# Designing a minibinder for a Flavobacteriaceae SmpA/OmlA domain-containing lipoprotein

Target sequence: MINENELKGKTKTEVLKLLGTPFKGAITNVWTYKKGSSNELEAEITVYFDPENGKVLLTDCETV

Starting binder sequence: SPPPSLRLFVMAVEVTAAGRRYRAELYATPEGPVVEVRPLDGEEDRRSRLLRILLREAFSGRRPASSVSAAEIESKVRKFAAQL

Structure prediction before any mutation:
């Protein structure tokens, strides 16, 4: 599970540096990443950006 | 295609989260479920506006509205409000 404190407050550029290109949503404020299918249960990590300042507000991890 | 102005009410859930009462309404639309969240008491502030935006995004997608439960809505509202 991605720790929300690790990403909170980071810009889109910083998240790209840390996690790479999202699987889905790169031109939006909601980026989805696929996680760990080879090692654990498949999961999606969703990064929500603040529409006003462009920084991460929160992340949410959900298993398949 | 037209905006998702055509929507059918499915259910409402009242949730207390981070010290405030919210009403979350679930609608079925041609593009999938939509969850609209608003505070029950008082005017929308920055936290409740962000919650509204985020909950709408969290339930957007390719699932039928009938697959969304009151428990799931309640859980997301609490989880998101706690982080905001």
């Amino acid at each position: 599970m991605i720790n929300e404190n690790e990403l909170k407050g980071k810009t889109k550029t910083e998240v790209l540096k840390l996690l790479g290109t999202p699987f889905k949503g790169a031109i939006t404020n909601v980026w989805t990443y696929k996680k760990g299918s080879s090692n654990e249960l498949e999961a999606e990590i969703t990064v929500y950006f603040d529409p006003e300042n462009g920084k991460v507000l929160l992340t949410d991890c959900e298993t398949v | 295609s037209p905006p998702p102005s055509l929507r059918l009410f499915v259910m409402a859930v009242e949730v207390t989260a981070a010290g405030r009462r919210y009403r979350a309404e679930l609608y079925a639309t041609p593009e999938g479920p939509v969850v609209e969240v608003r505070p029950l008491d008082g005017e929308e502030d920055r936290r409740s506006r962000l919650l509204r935006i985020l909950l709408r995004e969290a339930f957007s997608g390719r699932r039928p509205a009938s697959s969304v439960s009151a428990a799931e809505i309640e859980s997301k509202v609490r989880k998101f409000a706690a982080q905001l």

All structures and binding outcomes here are computational predictions, not experimental measurements.

## Design 1

Q: How does E57Q, in the binder's first helix, compare with the starting baseline?

A: It scores above the start and becomes the baseline. Gln57 rests against the target's Val30 and Tyr48, just as Glu57 does. A neutral amide may suit these largely nonpolar neighbors better than a charge, while keeping the same reach. The gain comes even though the binder's Leu84 loses contact with target Leu57.

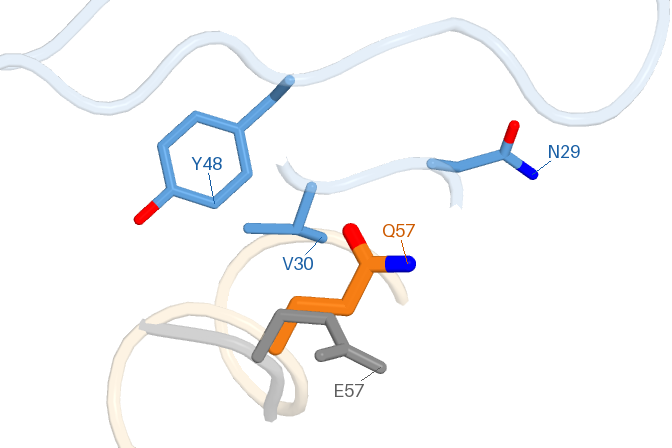
E57Q beside target Asn29, Val30 and Tyr48, with the old side chain gray, the new one orange and target residues blue. Only one of the repeated predictions is pictured each time, with dashes for its possible hydrogen bonds; only those that persist from model to model count as bonds in the text.

## Design 2

Q: What happens when L54V and Q57D shorten two side chains in the first helix?

A: The pair is predicted to be tolerated, with no clear gain, so the baseline stays. Leu54 lies against the target's Tyr48, Leu57 and Leu58, whereas Val54 keeps only Tyr48. Asp57 loses target Val30 and just grazes Tyr48. Elsewhere, binder Leu84 regains target Leu57, and binder Lys79 stops packing against target Asp60. The contacts alone do not explain why these losses cost so little.

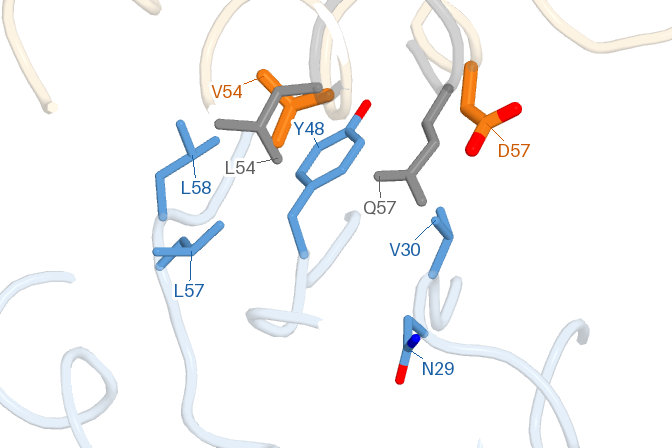
L54V and Q57D with target Asn29, Val30, Tyr48, Leu57 and Leu58.

## Design 3

Q: What is the effect of A58Q, also in the first helix?

A: The modelled interface deteriorates, and the substitution is dropped. Ala58 sets its methyl group against the target's Tyr48. The model cannot place the variant reliably, so its contacts are unknown, but a longer, polar glutamine may be hard to fit so close to the aromatic ring.

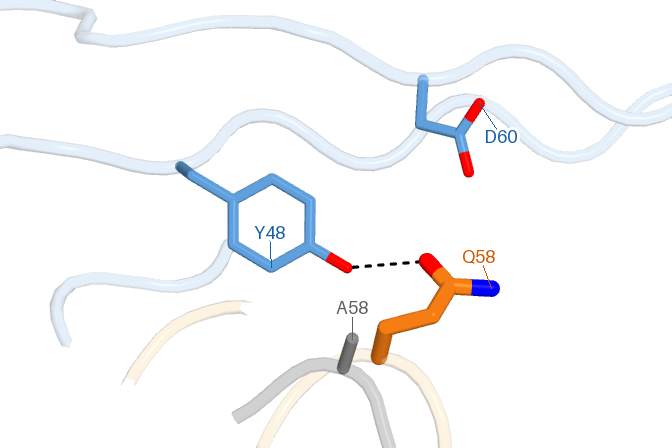
A58Q with target Tyr48 and Asp60.

## Design 4

Q: How does the binder fare with L84Q at its C-terminus?

A: It scores far below the baseline, which is retained. Leu84 makes a hydrophobic contact with the target's Leu58. Although the variant's position on the target is uncertain, a reasonable inference is that a polar amide covers this leucine poorly.

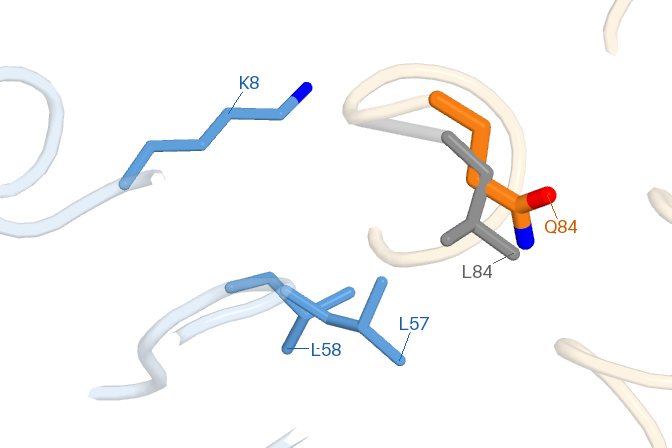
L84Q, overlaid on the baseline pose, with target Lys8, Leu57 and Leu58.

## Design 5

Q: What does K76H do in the binder's second helix?

A: It is predicted to destabilize the complex and is not kept. Lys76 forms salt bridges with the target's Asp60 and Glu62. Histidine is shorter and mostly uncharged at neutral pH, so it probably cannot serve this acidic pair as well. No dependable structure of the variant is available to check this.

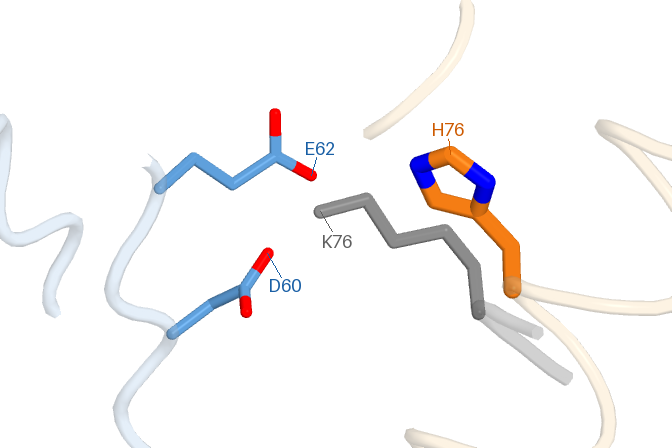
K76H with target Asp60 and Glu62.

## Design 6

Q: What follows from combining R46N in the first helix with K79N in the second?

A: The design is less likely to bind, by the model, and the baseline stands. Binder Arg46 forms a salt bridge with target Asp50, while binder Lys79 both pairs with and leans on target Asp60. Asparagine has neither their charge nor their length, which may explain the decline. The new binding arrangement is unclear, and the cost cannot be divided between the substitutions.

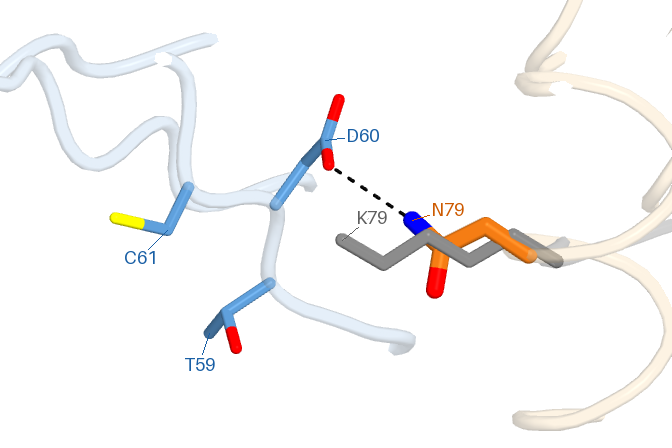
K79N with target Thr59, Asp60 and Cys61.

## Design 7

Q: How do T29I in a loop, L55I in the first helix and Q83T in the second perform together?

A: The modelled interface improves, and all three join the baseline. Binder positions 29 and 55 have no consistent contact with the target before or after. Thr83 does what Gln83 does, making a backbone hydrogen bond to the target's Lys8 and lying against its Leu58. The binder's Leu84 also recovers its contact with target Leu57. That extra hydrophobic coverage may help, but no single substitution can be credited.

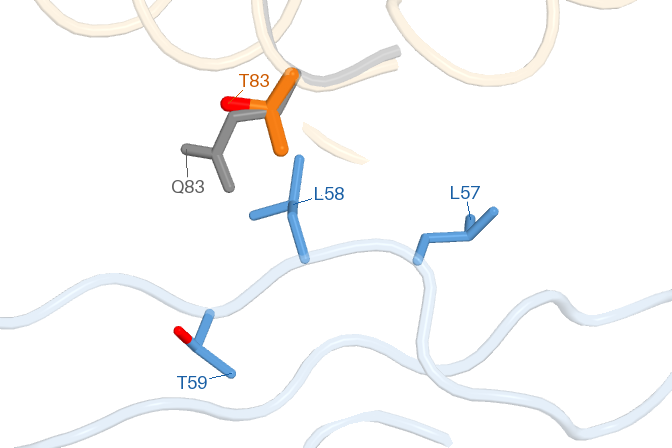
Q83T with target Leu57, Leu58 and Thr59.

## Design 8

Q: What is the result of L50K and L54A in the first helix, together with L84M at the C-terminus?

A: The combination is predicted to be highly damaging and is discarded. In the baseline, all three binder leucines touch the target's Leu57. Leu54 and Leu84 also meet target Leu58, and Leu54 reaches target Tyr48. The variant has no trustworthy docked structure. Adding a charge and removing bulk could disrupt this hydrophobic cluster, though this design cannot show which substitution matters.

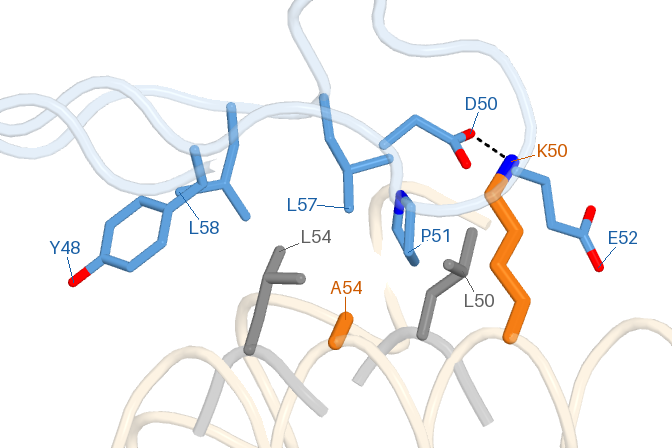
L50K and L54A with target Tyr48, Asp50, Pro51, Glu52, Leu57 and Leu58.

## Design 9

Q: What does L50K do by itself?

A: It scores far below the baseline and is set aside. Binder Leu50 sits against target Leu57, and the model finds no convincing placement once lysine replaces it. The target's acidic Asp50 and Glu52 are nearby, yet this position seems to need a nonpolar side chain more than a positive charge. L50K alone could account for the decline in design 8.

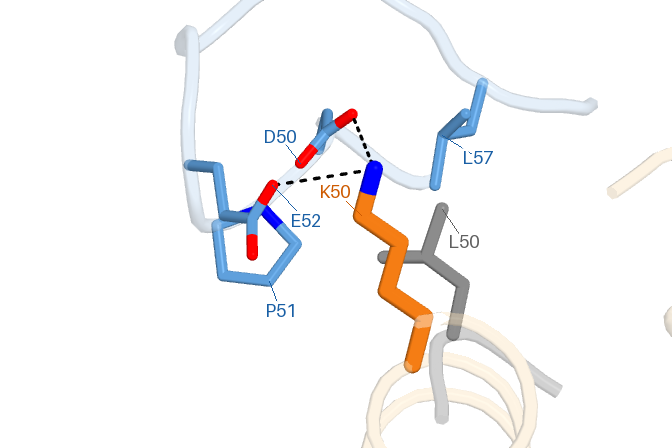
L50K with target Asp50, Pro51, Glu52 and Leu57.

## Design 10

Q: How does the second helix respond to K76R and K79P?

A: The pair is predicted to destabilize the complex severely, leaving the baseline unchanged. Binder Lys76 pairs with target Asp60 and Glu62. Binder Lys79 now forms salt bridges with target Glu4 and Asp60, packs against Asp60 and hydrogen-bonds to the backbone of target Thr59. Arginine preserves the charge at 76, whereas proline removes it at 79 and tends to break helices. Proline is therefore the likelier cause, but the variant's structure is uncertain and K76R is not tested alone.

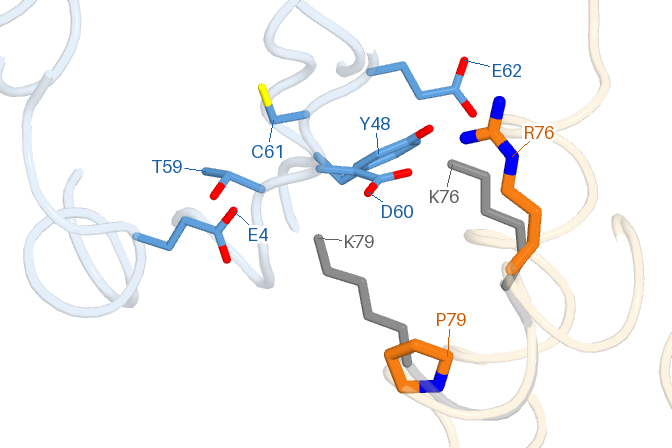
K76R and K79P, overlaid on the baseline pose, with target Glu4, Tyr48, Thr59, Asp60, Cys61 and Glu62.

## Design 11

Q: What does L54A do by itself?

A: The design is much less likely to bind, by the model, and is not adopted. Binder Leu54 spans the target's Tyr48, Leu57 and Leu58, an area that a methyl group cannot cover. The variant cannot be positioned with confidence, but this baseline appears to depend on some bulk at position 54.

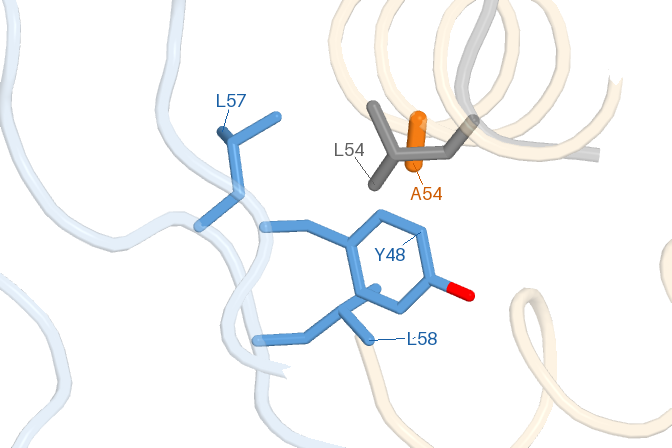
L54A with target Tyr48, Leu57 and Leu58.

## Design 12

Q: What comes of pairing E72F in the second helix with L84M?

A: The pair is predicted to be advantageous and forms the new baseline. Glu72 has no persistent target contact in the preceding baseline, and Phe72 only brushes the target's Glu62. Met84 makes a backbone hydrogen bond to target Lys8, in place of Leu84's packing against target Leu57 and Leu58.

Other binder residues shift too. Leu50 gains target Pro51, Arg62 hydrogen-bonds to target Thr46, and Arg63 forms a salt bridge with target Glu62, while Leu54 loses target Leu58. Removing a negative charge near an acidic surface may encourage this rearrangement, but the two substitutions' contributions cannot be separated.

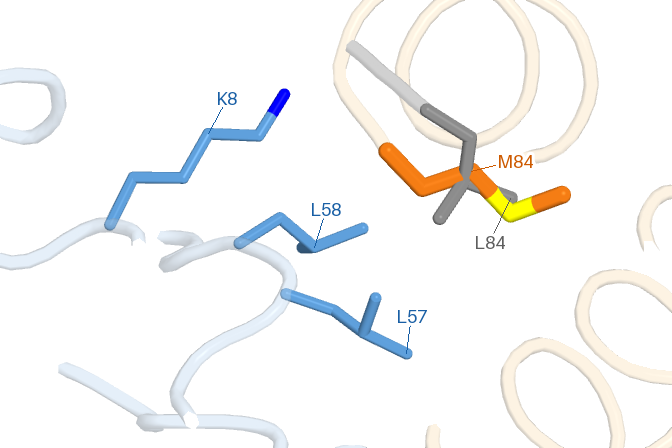
L84M with target Lys8, Leu57 and Leu58.

## Design 13

Q: How do R46E, L54N and A58F, all in the first helix, affect the design?

A: The modelled interface deteriorates sharply, and none is carried forward. Binder Arg46 pairs with target Asp50 and Glu52, which would be expected to repel a glutamate. Asn54 brings a polar group to where Leu54 meets target Tyr48 and Leu57. Phe58 adds a large ring where Ala58 lightly touches Tyr48. Any of these could contribute, and the variant's contacts cannot be established.

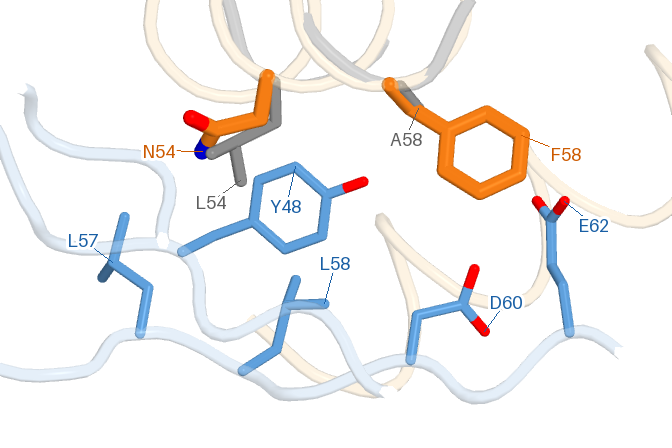
L54N and A58F, overlaid on the baseline pose, with target Tyr48, Leu57, Leu58, Asp60 and Glu62.

## Design 14

Q: What does L54A do in the baseline that carries Phe72 and Met84?

A: Here it is predicted to stabilize the complex, and it is kept. Leu54 packs against the target's Tyr48 and Leu57, while Ala54 only skims these and Leu58. Binder Met84 now settles onto target Leu57 and Leu58, and binder Leu50 adds a contact with target Asp50. Binder Lys79 loses its hydrogen bond to the backbone of target Thr59.

The same substitution scores far below its baseline in design 11, so its effect depends on the surrounding sequence. Perhaps flexible methionine can take over coverage of the target's leucines, and the new arginine contacts make bulk at 54 less necessary.

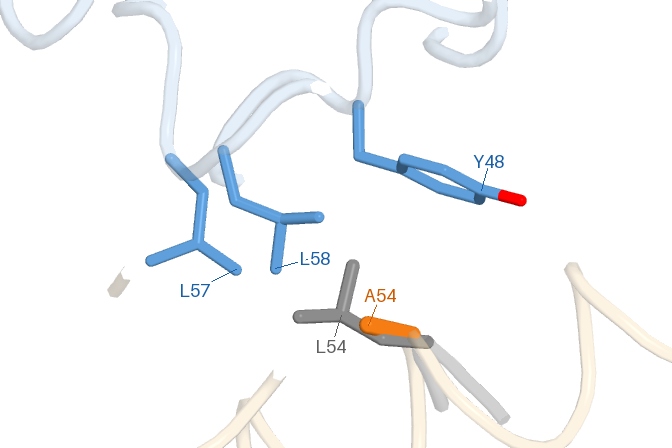
L54A with target Tyr48, Leu57 and Leu58.

## Design 15

Q: What happens with F72R, F80L and T83D in the second helix?

A: This design scores far below the baseline, which stays in place. Binder Phe80 lies across the target's Tyr48, Leu58 and Asp60, and leucine may fill that space less well. Replacing binder Thr83 with aspartate puts a charge where the side chain meets target Leu58. Arg72 might be expected to suit target Glu62, which Phe72 hardly touches, but any benefit is hidden. With the variant's placement unresolved, these explanations remain tentative.

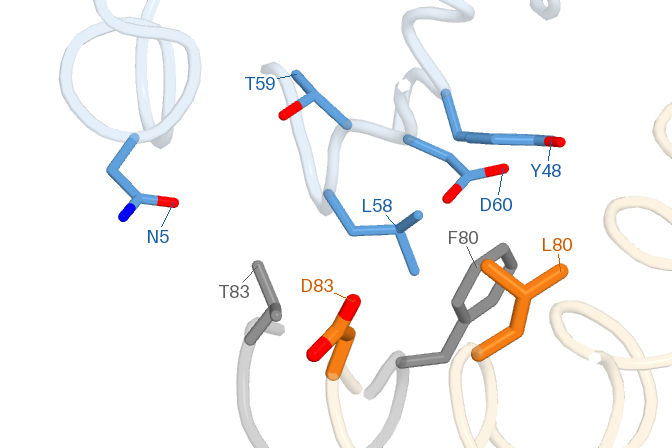
F80L and T83D with target Asn5, Tyr48, Leu58, Thr59 and Asp60.

## Design 16

Q: What is the effect of R63Q in a loop, with F72L and K79Y in the second helix?

A: The set is predicted to be strongly damaging and is not retained. Binder Arg63 pairs with target Glu62, and binder Lys79 with target Glu4 and Asp60. Their neutral replacements cannot form salt bridges, which seems more consequential than altering binder Phe72's faint contact with Glu62. The model gives no reliable geometry, however, and the individual effects are unknown.

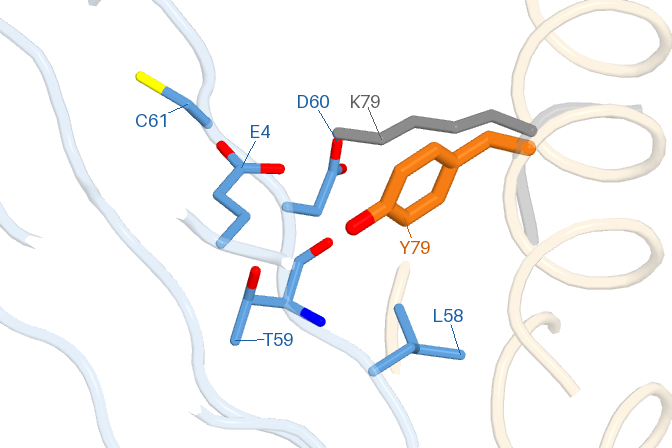
K79Y, overlaid on the baseline pose, with target Glu4, Leu58, Thr59, Asp60 and Cys61.

## What the predictions favor

Design 14 is the best overall. It carries T29I, L54A, L55I, E57Q, E72F, Q83T and L84M, scores far above the start and has a confidently predicted interface.

Final binder sequence: SPPPSLRLFVMAVEVTAAGRRYRAELYAIPEGPVVEVRPLDGEEDRRSRLLRIAIRQAFSGRRPASSVSAAFIESKVRKFAATM

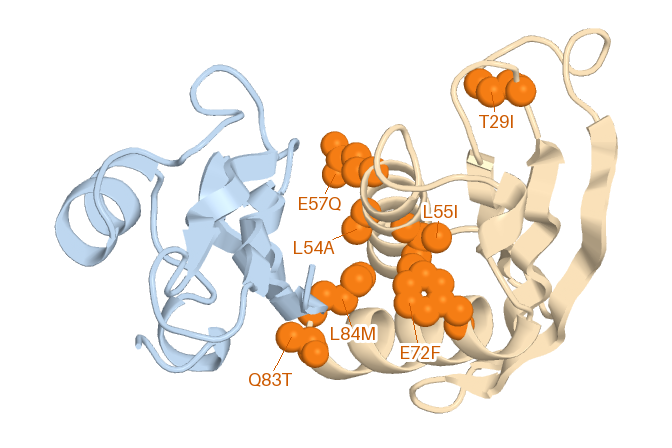
The final complex, with the target pale blue, the binder pale orange and side chains that differ from the start shown as orange spheres.

The predictions favor nonpolar coverage of the target's Tyr48, Leu57 and Leu58, supplied by binder Leu50, Phe80 and Met84. Near Tyr48, they prefer a neutral glutamine at binder position 57 and a small alanine at 58. Binder Thr83 lies against target Leu58 and, like Met84, makes a backbone hydrogen bond to target Lys8. The best size at binder position 54 depends on context, with alanine favored only once Phe72 and Met84 are present.

Around this patch, the predictions favor long, positively charged side chains. Binder Arg46 and Arg49 face the target's Asp50 and Glu52 region, binder Arg62 reaches target Glu44 and Thr46, and binder Arg63, Lys76 and Lys79 together engage target Glu62, Asp60 and Glu4.

Single substitutions argue against lysine at binder position 50, glutamine at 58 or 84, and histidine at 76. Combined substitutions suggest, less firmly, avoiding the loss of positive charge at 46, 63 or 79, proline in the second helix, and a smaller side chain at 80 or an acidic one at 83.